Side-chain swaps in a nanobody against a DUF1364 family protein

The target was a DUF1364 family protein from Pseudomonadota, possibly a single domain of it: MIISKKLRESAGHPDARCMLNIAGVCPDHTESKTAGNMLCHVRLIGEVGGGQKPDDISACFGCGPCHRVFDSNGTTSVLSDEDWMFYALRGVTRTLRWWYEHGFLTIKGAA

The starting binder was a nanobody: DVQLQASGGGSVQAGGSLRLSCVASQNISDFPNLGWYRQVPGSQRERVALIWRDSLYYAGSVEGRFTISRDNAKNSIYLQMNNLKPEDSAVYYCRAFSYSMYWGQGTQVTVSS

Co-folded model of the target and the binder:
């Protein structure tokens, strides 16, 4: 299990914004004005044991509204399983790029 | 769990000053993100001022008039508000963020023209 205080705290960076950006759900986050942005973990079956949290790199920035829809577990979700997987993948990849660009992650040999 | 107690609000005439205080129940040096937000009825809370580690950030509408500061020995965060305008009227909330976000209860600021 990867735990990083630095990555968890990065959701509070002044330039951090929602990376889920679920259509019809996400309010405008253009200047990190929304008070709800936080690190949202993506739980994938087979990657995390029952009751354990995922790795901090298996996560993305999400505002309150997007986080609630994303965490619904599909009971009365507005997201199909396919849409959920799309937003999860996009959120994680956007957040990883943002972390690299803002110095929160370092990649040996990257140009 | 962190408790935040905001105070210092009140009524002032336009051009006046107020100083808001926020006292935390835990050591504020553990928080990389300490800030003040404000909210008028019917709107979302918006960021007014932020301490991010050693850097300060302000909304454009308050820059040059408001100053955020901290006193780690008193576990306190402050917002000095100078040259107040009627559009600054709102409930002001302090926030501390690390893994989770913790909010004060708010303090009302009312600026009369």
């Amino acid at each position: 299990m990867i735990i990083s205080k630095k990555l968890r705290e990065s959701a509070g960076h002044p330039d951090a914004r929602c990376m889920l950006n679920i259509a019809g759900v996400c309010p405008d986050h253009t200047e990190s004005k929304t008070a709800g942005n936080m690190l949202c973990h993506v739980r994938l079956i087979g990657e995390v044991g029952g009751g354990q949290k995922p790795d901090d790199i298996s996560a993305c920035f999400g505002c309150g509204p997007c986080h609630r829809v994303f965490d619904s577990n599909g009971t009365t979700s507005v997201l199909s399983d396919e849409d959920w997987m799309f937003y999860a993948l996009r959120g994680v990849t956007r957040t990883l790029r943002w972390w690299y660009e803002h110095g929160f992650l370092t990649i040996k040999g990257a140009a | 769990d962190v408790q935040l107690q905001a105070s210092g609000g009140g009524s002032v005439q336009a051009g006046g000053s107020l100083r808001l205080s926020c006292v935390a129940s835990q050591n504020i040096s553990d928080f990389p993100n300490l800030g003040w937000y404000r909210q008028v009825p019917g709107s979302q809370r918006e960021r007014v001022a932020l301490i991010w580690r050693d850097s300060l950030y302000y909304a454009g509408s308050v820059e040059g008039r408001f100053t955020i500061s901290r006193d780690n020995a008193k576990n306190s965060i402050y917002l000095q508000m100078n040259n107040l305008k009627p559009e600054d009227s709102a409930v002001y909330y302090c926030r501390a963020f690390s893994y989770s976000m913790y909010w004060g209860q708010g303090t009302q600021v009312t600026v009369s023209s």

Residues are numbered sequentially along each chain, without an antibody numbering scheme. All structures and all changes in binding described here were computed, and none was measured.

The site on the target included a helix carrying Arg8, Glu9 and Gly12, the loop after it with His13 and Pro14, and a separate stretch from Ala35 to Met38. In the starting model, the binder's CDR1 placed Pro32 against target Glu9 and Asn33 at the backbone of target Gly12. From CDR2, Trp52 covered target Gly12 through Pro14, and Arg53 formed a salt bridge with target Glu9. CDR3 reached both the helix and the stretch around target Ala35, and several framework residues also touched the target.

Each candidate carried one swap in the binder and was compared with the incumbent, the best design up to that point.

The first candidate had valine in place of Phe97, in CDR3. What this swap did, basically, was reduce predicted binding by a large margin. The phenylalanine had rested against target Ala11, Gly12 and Met38, spanning two parts of the site. With valine, the binder could not be placed reliably on the target. Valine is also hydrophobic, but it is short and branches right beside the backbone, so it probably could not reach the same surface.

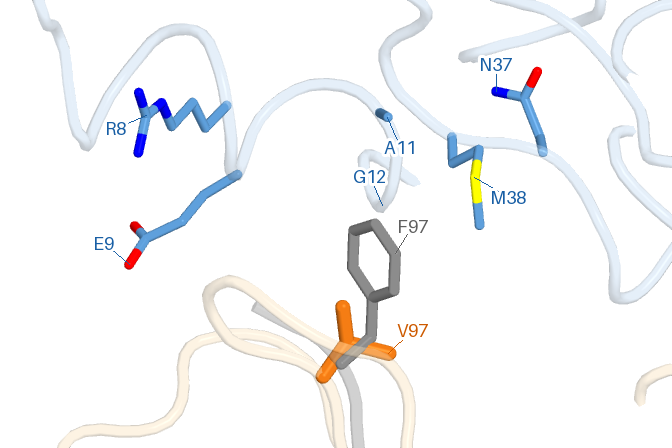
Valine in place of Phe97, overlaid on the earlier pose near target Ala11, Gly12 and Met38, with the old side chain gray, the new one orange and target residues blue. Dashes in these pictures mark polar contacts in a single prediction; the text goes by what most predictions agree on, which may be fewer bonds.

Next came tyrosine in place of Asn33, in CDR1, and the direction of predicted binding was steeply downward. The asparagine had made a hydrogen bond to the backbone of target Gly12, whereas the variant gave no dependable model of the complex. Glycine has no side chain, so a partner can come very close to its backbone. A large aromatic ring was probably too much for such close quarters.

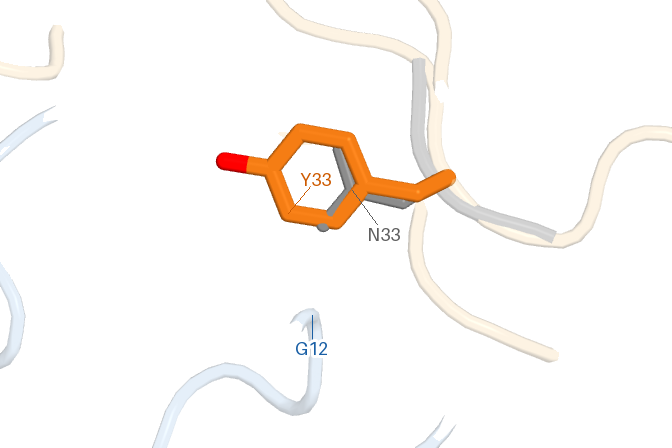
Tyrosine in place of Asn33, overlaid on the earlier pose beside target Gly12.

The candidate with valine in place of Trp52, in CDR2, was predicted to bind far less tightly than the incumbent. The tryptophan had lain across target Gly12, His13 and Pro14, and without it the binder's position was uncertain. A broad, flat ring system suits exposed backbone and the face of a proline. Valine could presumably cover only a fraction of that area.

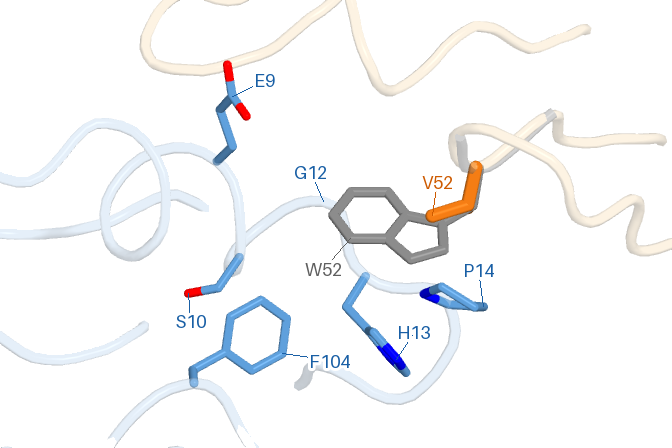
Valine in place of Trp52, overlaid on the earlier pose near target Gly12, His13 and Pro14.

What histidine did in place of Ser98, in CDR3, was sharply reduce predicted binding. The serine had only grazed target Arg8 and Glu9, yet the variant had no trustworthy bound arrangement. The loss of such light contacts does not explain so large an effect. The ring may have crowded the target helix or disturbed the binder's own loop.

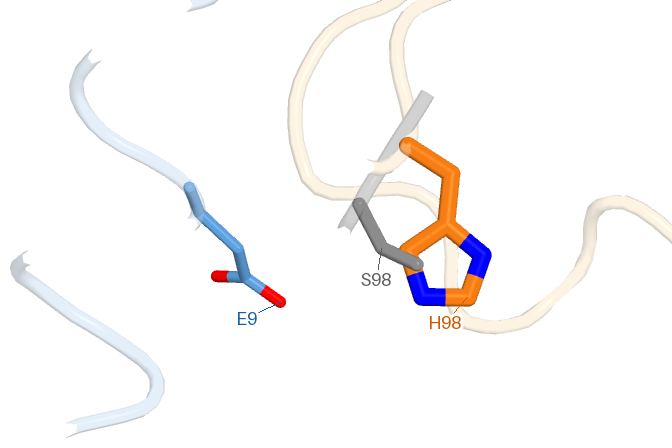
Histidine in place of Ser98, beside target Glu9.

With isoleucine in place of Ser98, the direction of computed binding was strongly downward. Again the serine's light touch on target Arg8 and Glu9 gave way to a complex that could not be modelled with confidence. Histidine and isoleucine differ in chemistry, but both are larger than serine, which suggested a limit on space. A residue that makes little contact is not necessarily free to change.

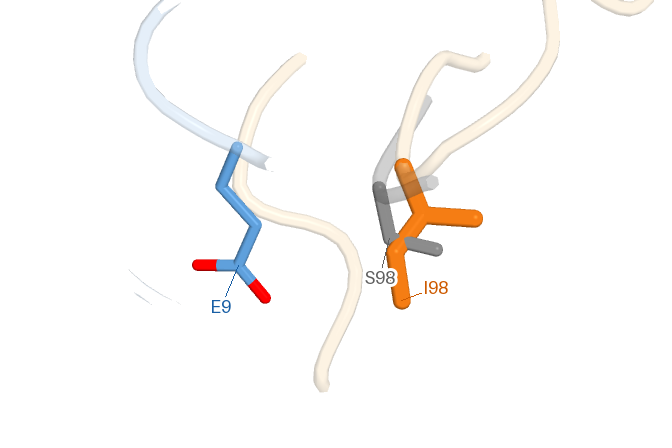
Isoleucine in place of Ser98, beside target Glu9.

The candidate with glutamate in place of Tyr99, in CDR3, was predicted to bind more tightly than the incumbent. The tyrosine had leaned on target Arg8 and made a hydrogen bond to it. The glutamate kept contact with that arginine, formed a salt bridge with it and also reached target Lys5, while binder Ser98 settled against target Glu9. Lysine and arginine are both positively charged, so an acidic side chain plausibly suited this end of the helix better than a neutral ring did. This candidate became the incumbent.

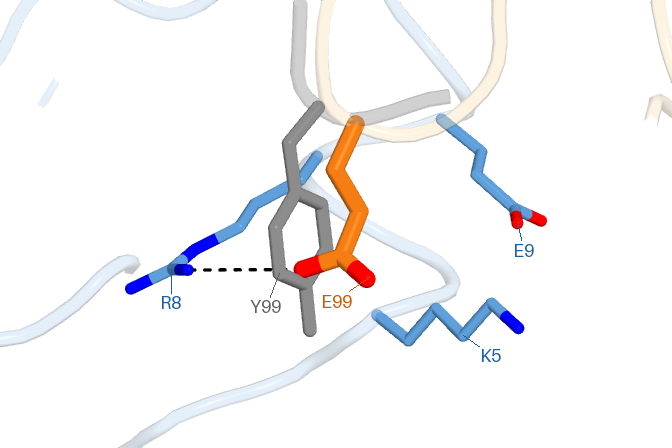
Glutamate in place of Tyr99, with target Lys5, Arg8 and Glu9.

What threonine did in place of Pro32, in CDR1, was reduce predicted binding. Both residues touched target Glu9, so the differences lay nearby. Binder Phe97 gained contact with that glutamate, binder Ser98 lost it, and binder Glu99 now sat close to it, bringing two negative charges together. Proline restricts the backbone, and removing it may have let the interface shift into this less favorable arrangement. The incumbent kept its proline.

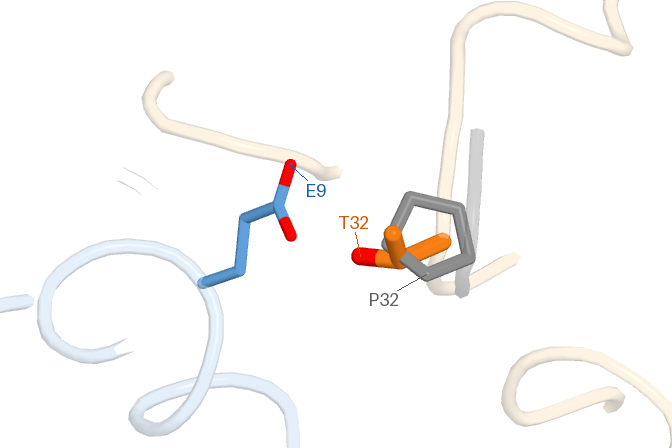
Threonine in place of Pro32, beside target Glu9.

For glutamine in place of Trp52, the predicted direction was downward, and by a long way. The tryptophan's coverage of target Gly12, His13 and Pro14 was given up, and no reliable binding position emerged. Glutamine is longer than valine and can make hydrogen bonds, but those properties apparently did not replace a wide, rigid surface.

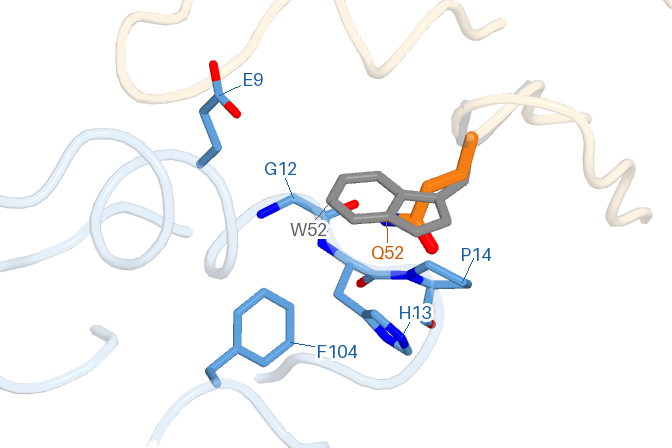
Glutamine in place of Trp52, overlaid on the earlier pose near target Gly12, His13 and Pro14.

The candidate with lysine in place of Arg95, in CDR3, was predicted to bind about as tightly as the incumbent. The arginine had made a hydrogen bond to the backbone of target Ala35, while the lysine only brushed target Ala35 and Gly36. Binder Phe97 gained contact with target Glu9, and binder Met101 traded target Met38 for Asn37. Binder Arg47 lost a hydrogen bond to the backbone of target Pro14, and binder Ser98 drew away from target Glu9. Either these changes roughly balanced or the lost bonds had contributed little. The incumbent stayed, with its arginine.

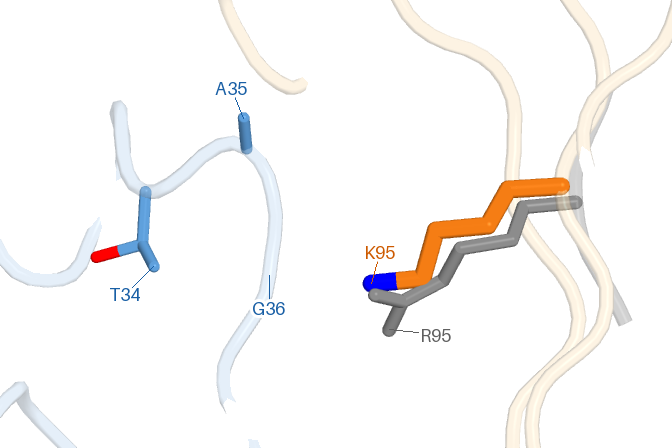
Lysine in place of Arg95, with target Thr34, Ala35 and Gly36.

What isoleucine did in place of Trp52 was greatly reduce predicted binding. Where the tryptophan had covered target Gly12 through Pro14, the variant offered no credible interface to inspect. Isoleucine is strongly hydrophobic, so the result suggested that this patch needed area and flatness as well as a nonpolar partner.

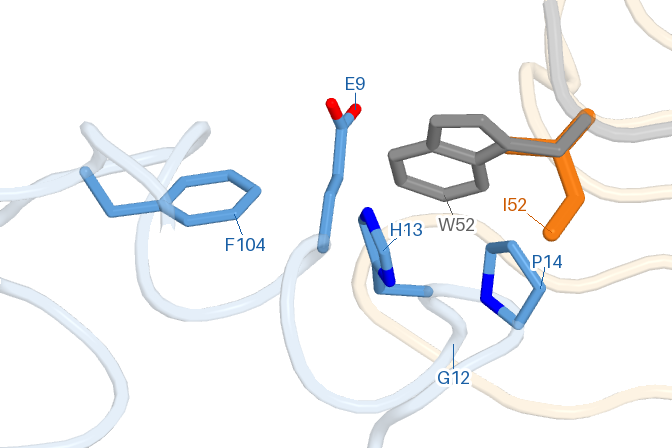
Isoleucine in place of Trp52, overlaid on the earlier pose near target Gly12, His13 and Pro14.

Valine in place of Phe97 was then tried again, now in the binder carrying Glu99, and the direction of predicted binding was sharply downward. The phenylalanine had still been touching target Ala11, Gly12 and Met38, and the valine variant again could not be positioned with any certainty. The salt bridge from binder Glu99 evidently did not make up for so short a side chain here.

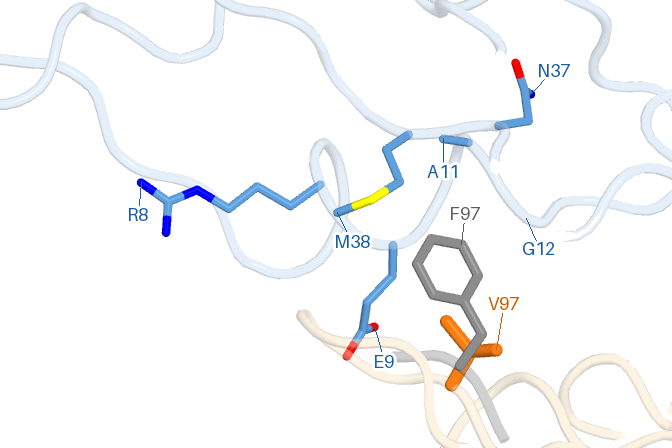
Valine in place of Phe97, with target residues including Ala11, Gly12 and Met38.

The candidate with tyrosine in place of Pro32 was expected to bind far less tightly than the incumbent. The proline had sat against target Glu9, and the tyrosine variant yielded no dependable complex. Like threonine, tyrosine removed the backbone restraint. It also added considerable bulk, which may be why its predicted penalty was greater.

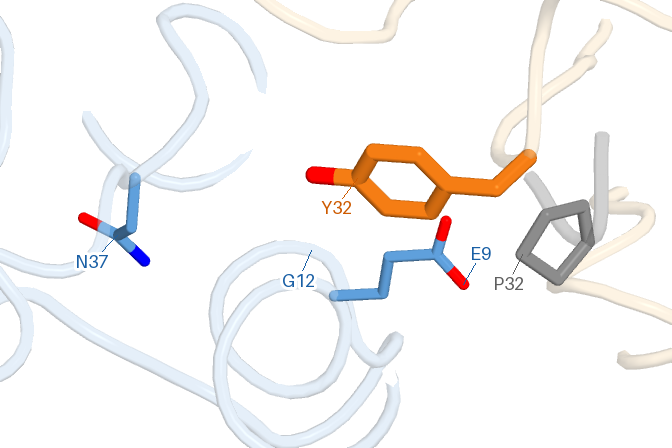
Tyrosine in place of Pro32, with target Glu9, Gly12 and Asn37.

What serine did in place of Asn33 was boost predicted binding. It preserved the hydrogen bond to the backbone of target Gly12 and also nestled against that residue. Elsewhere, binder Trp52 gained contact with target Phe104 and binder Phe97 with target Glu9, although binder Ser98 lost its contact with that glutamate. A shorter side chain making the same kind of bond probably let the two surfaces sit closer. This candidate became the incumbent, carrying both Ser33 and Glu99.

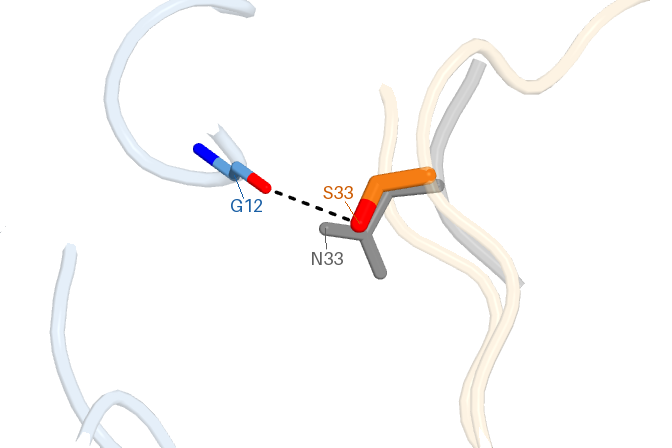
Serine in place of Asn33, beside target Gly12.

With glutamate in place of Ser33, the computed direction was steeply downward. The glutamate still touched target Gly12, but the hydrogen bond to its backbone was gone. Unlike serine and asparagine, a charged glutamate side chain cannot donate a hydrogen bond, and it is longer than either. It was probably a poor fit in both size and chemistry, and Ser33 was retained.

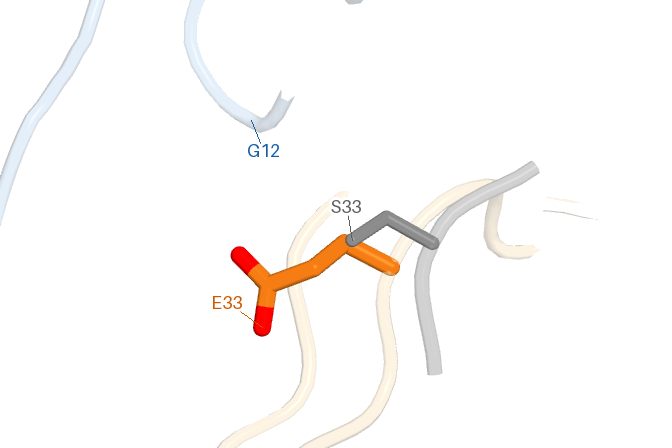
Glutamate in place of Ser33, beside target Gly12.

The candidate with leucine in place of Phe97 was predicted to bind more tightly than the incumbent. By this stage the phenylalanine touched target Glu9, Ala11 and Gly12. The leucine kept Glu9 and Gly12 and gave up Ala11, while binder Tyr57, in CDR2, gained contact and a hydrogen bond with target Glu31. Leucine branches one carbon farther out than valine, so it may have supplied the reach that valine lacked, while its smaller bulk relative to phenylalanine let the binder settle differently. Leu97 joined Ser33 and Glu99 in the new incumbent.

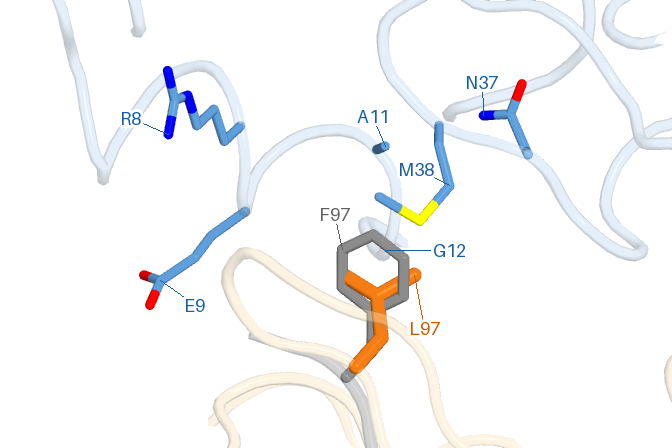
Leucine in place of Phe97, with target residues including Glu9, Ala11 and Gly12.

What leucine did in place of Trp52 was cut predicted binding severely. In the incumbent, the tryptophan touched target Glu9, Gly12, His13, Pro14 and Phe104, whereas the variant could not be placed convincingly. Leucine had served in place of an aromatic residue at binder position 97, but this patch was apparently too broad for it, as it had been for valine, glutamine and isoleucine.

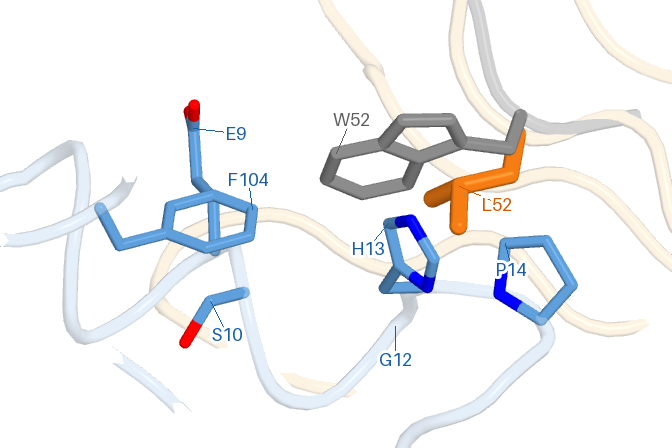
Leucine in place of Trp52, overlaid on the earlier pose near target Glu9, Gly12, His13, Pro14 and Phe104.

For threonine in place of Ser33, the direction of predicted binding was strongly downward. The serine had fitted against target Gly12 and bonded to its backbone, and the threonine variant had no reliable bound structure. Threonine keeps the hydroxyl and adds only a methyl group. Since the larger asparagine had been tolerated, the likely trouble was the location of that methyl, on a branch right next to the binder's backbone.

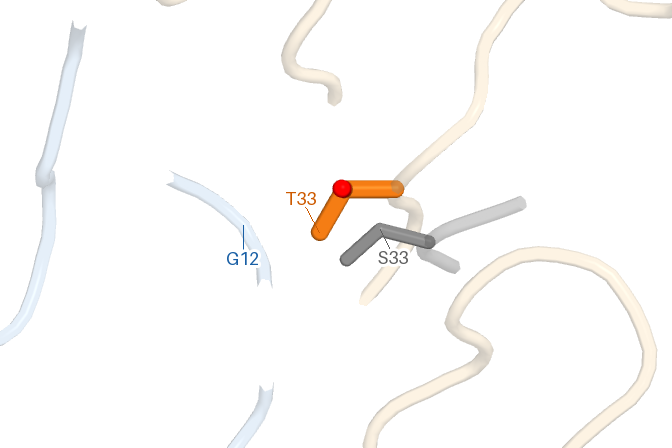
Threonine in place of Ser33, beside target Gly12.

The candidate with leucine in place of Pro32 was predicted to bind far less tightly than the incumbent. The proline's contact with target Glu9 gave way to an uncertain arrangement of the two proteins. With a polar, an aromatic and an aliphatic replacement all faring worse, the simplest inference was that proline's compact ring and restrained backbone were what suited this position.

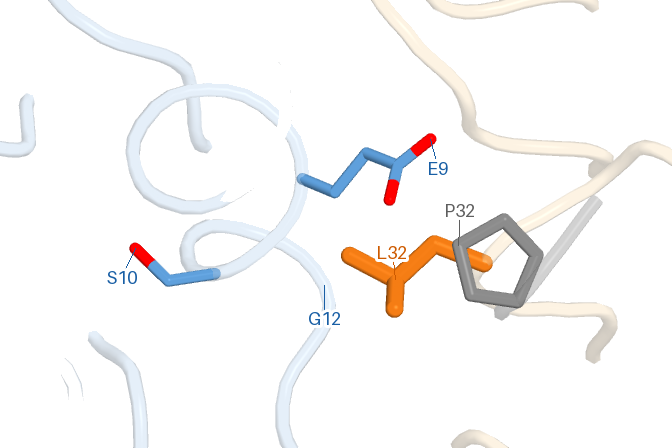
Leucine in place of Pro32, overlaid on the earlier pose near target Glu9, Ser10 and Gly12.

The best design overall therefore had serine in place of Asn33, leucine in place of Phe97 and glutamate in place of Tyr99. It was predicted to bind far better than the starting nanobody, and its interface was modelled with confidence.

Its sequence was: DVQLQASGGGSVQAGGSLRLSCVASQNISDFPSLGWYRQVPGSQRERVALIWRDSLYYAGSVEGRFTISRDNAKNSIYLQMNNLKPEDSAVYYCRALSESMYWGQGTQVTVSS

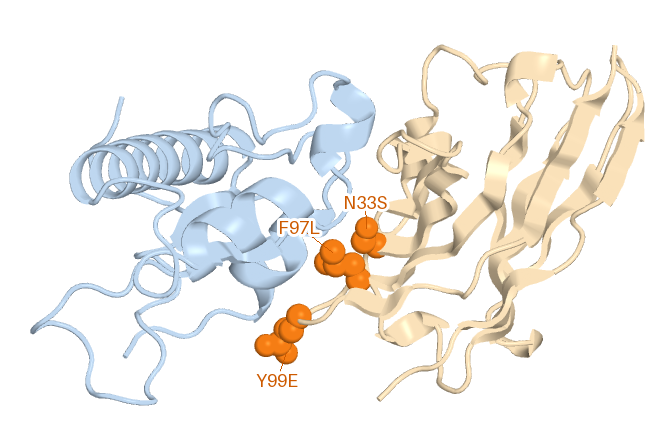
The whole final complex, with the target pale blue, the binder pale orange and the side chains that differ from the start shown as orange spheres.

The predictions favored a binder that fitted closely around target Gly12. This called for a small hydrogen-bonding side chain at binder position 33, best serine, and for tryptophan at position 52 to cover the surface from target Glu9 to Pro14 and out to Phe104. Position 97 needed a hydrophobic side chain with enough reach, and leucine did best among those tried. An acidic residue at position 99 suited target Lys5 and Arg8, while compact Pro32 and Ser98 suited the space beside target Glu9. Position 95 accepted either arginine or lysine.

The final model also included the salt bridge from binder Arg53 to target Glu9, contacts from binder Arg47 and Tyr57 to target Pro14 and Glu31, and hydrogen bonds from binder Tyr37 to target Thr34. Those binder positions were never varied, so their preferences remained untested.

The predictions argued against smaller side chains at binder position 52, valine at 97, added bulk at 98 and replacing the proline at 32. At position 33 they disfavored anything bulky, acidic or branched beside the backbone. On this target, the favored design paired an acidic side chain with the basic end of the helix and matched side-chain shape closely around the glycine.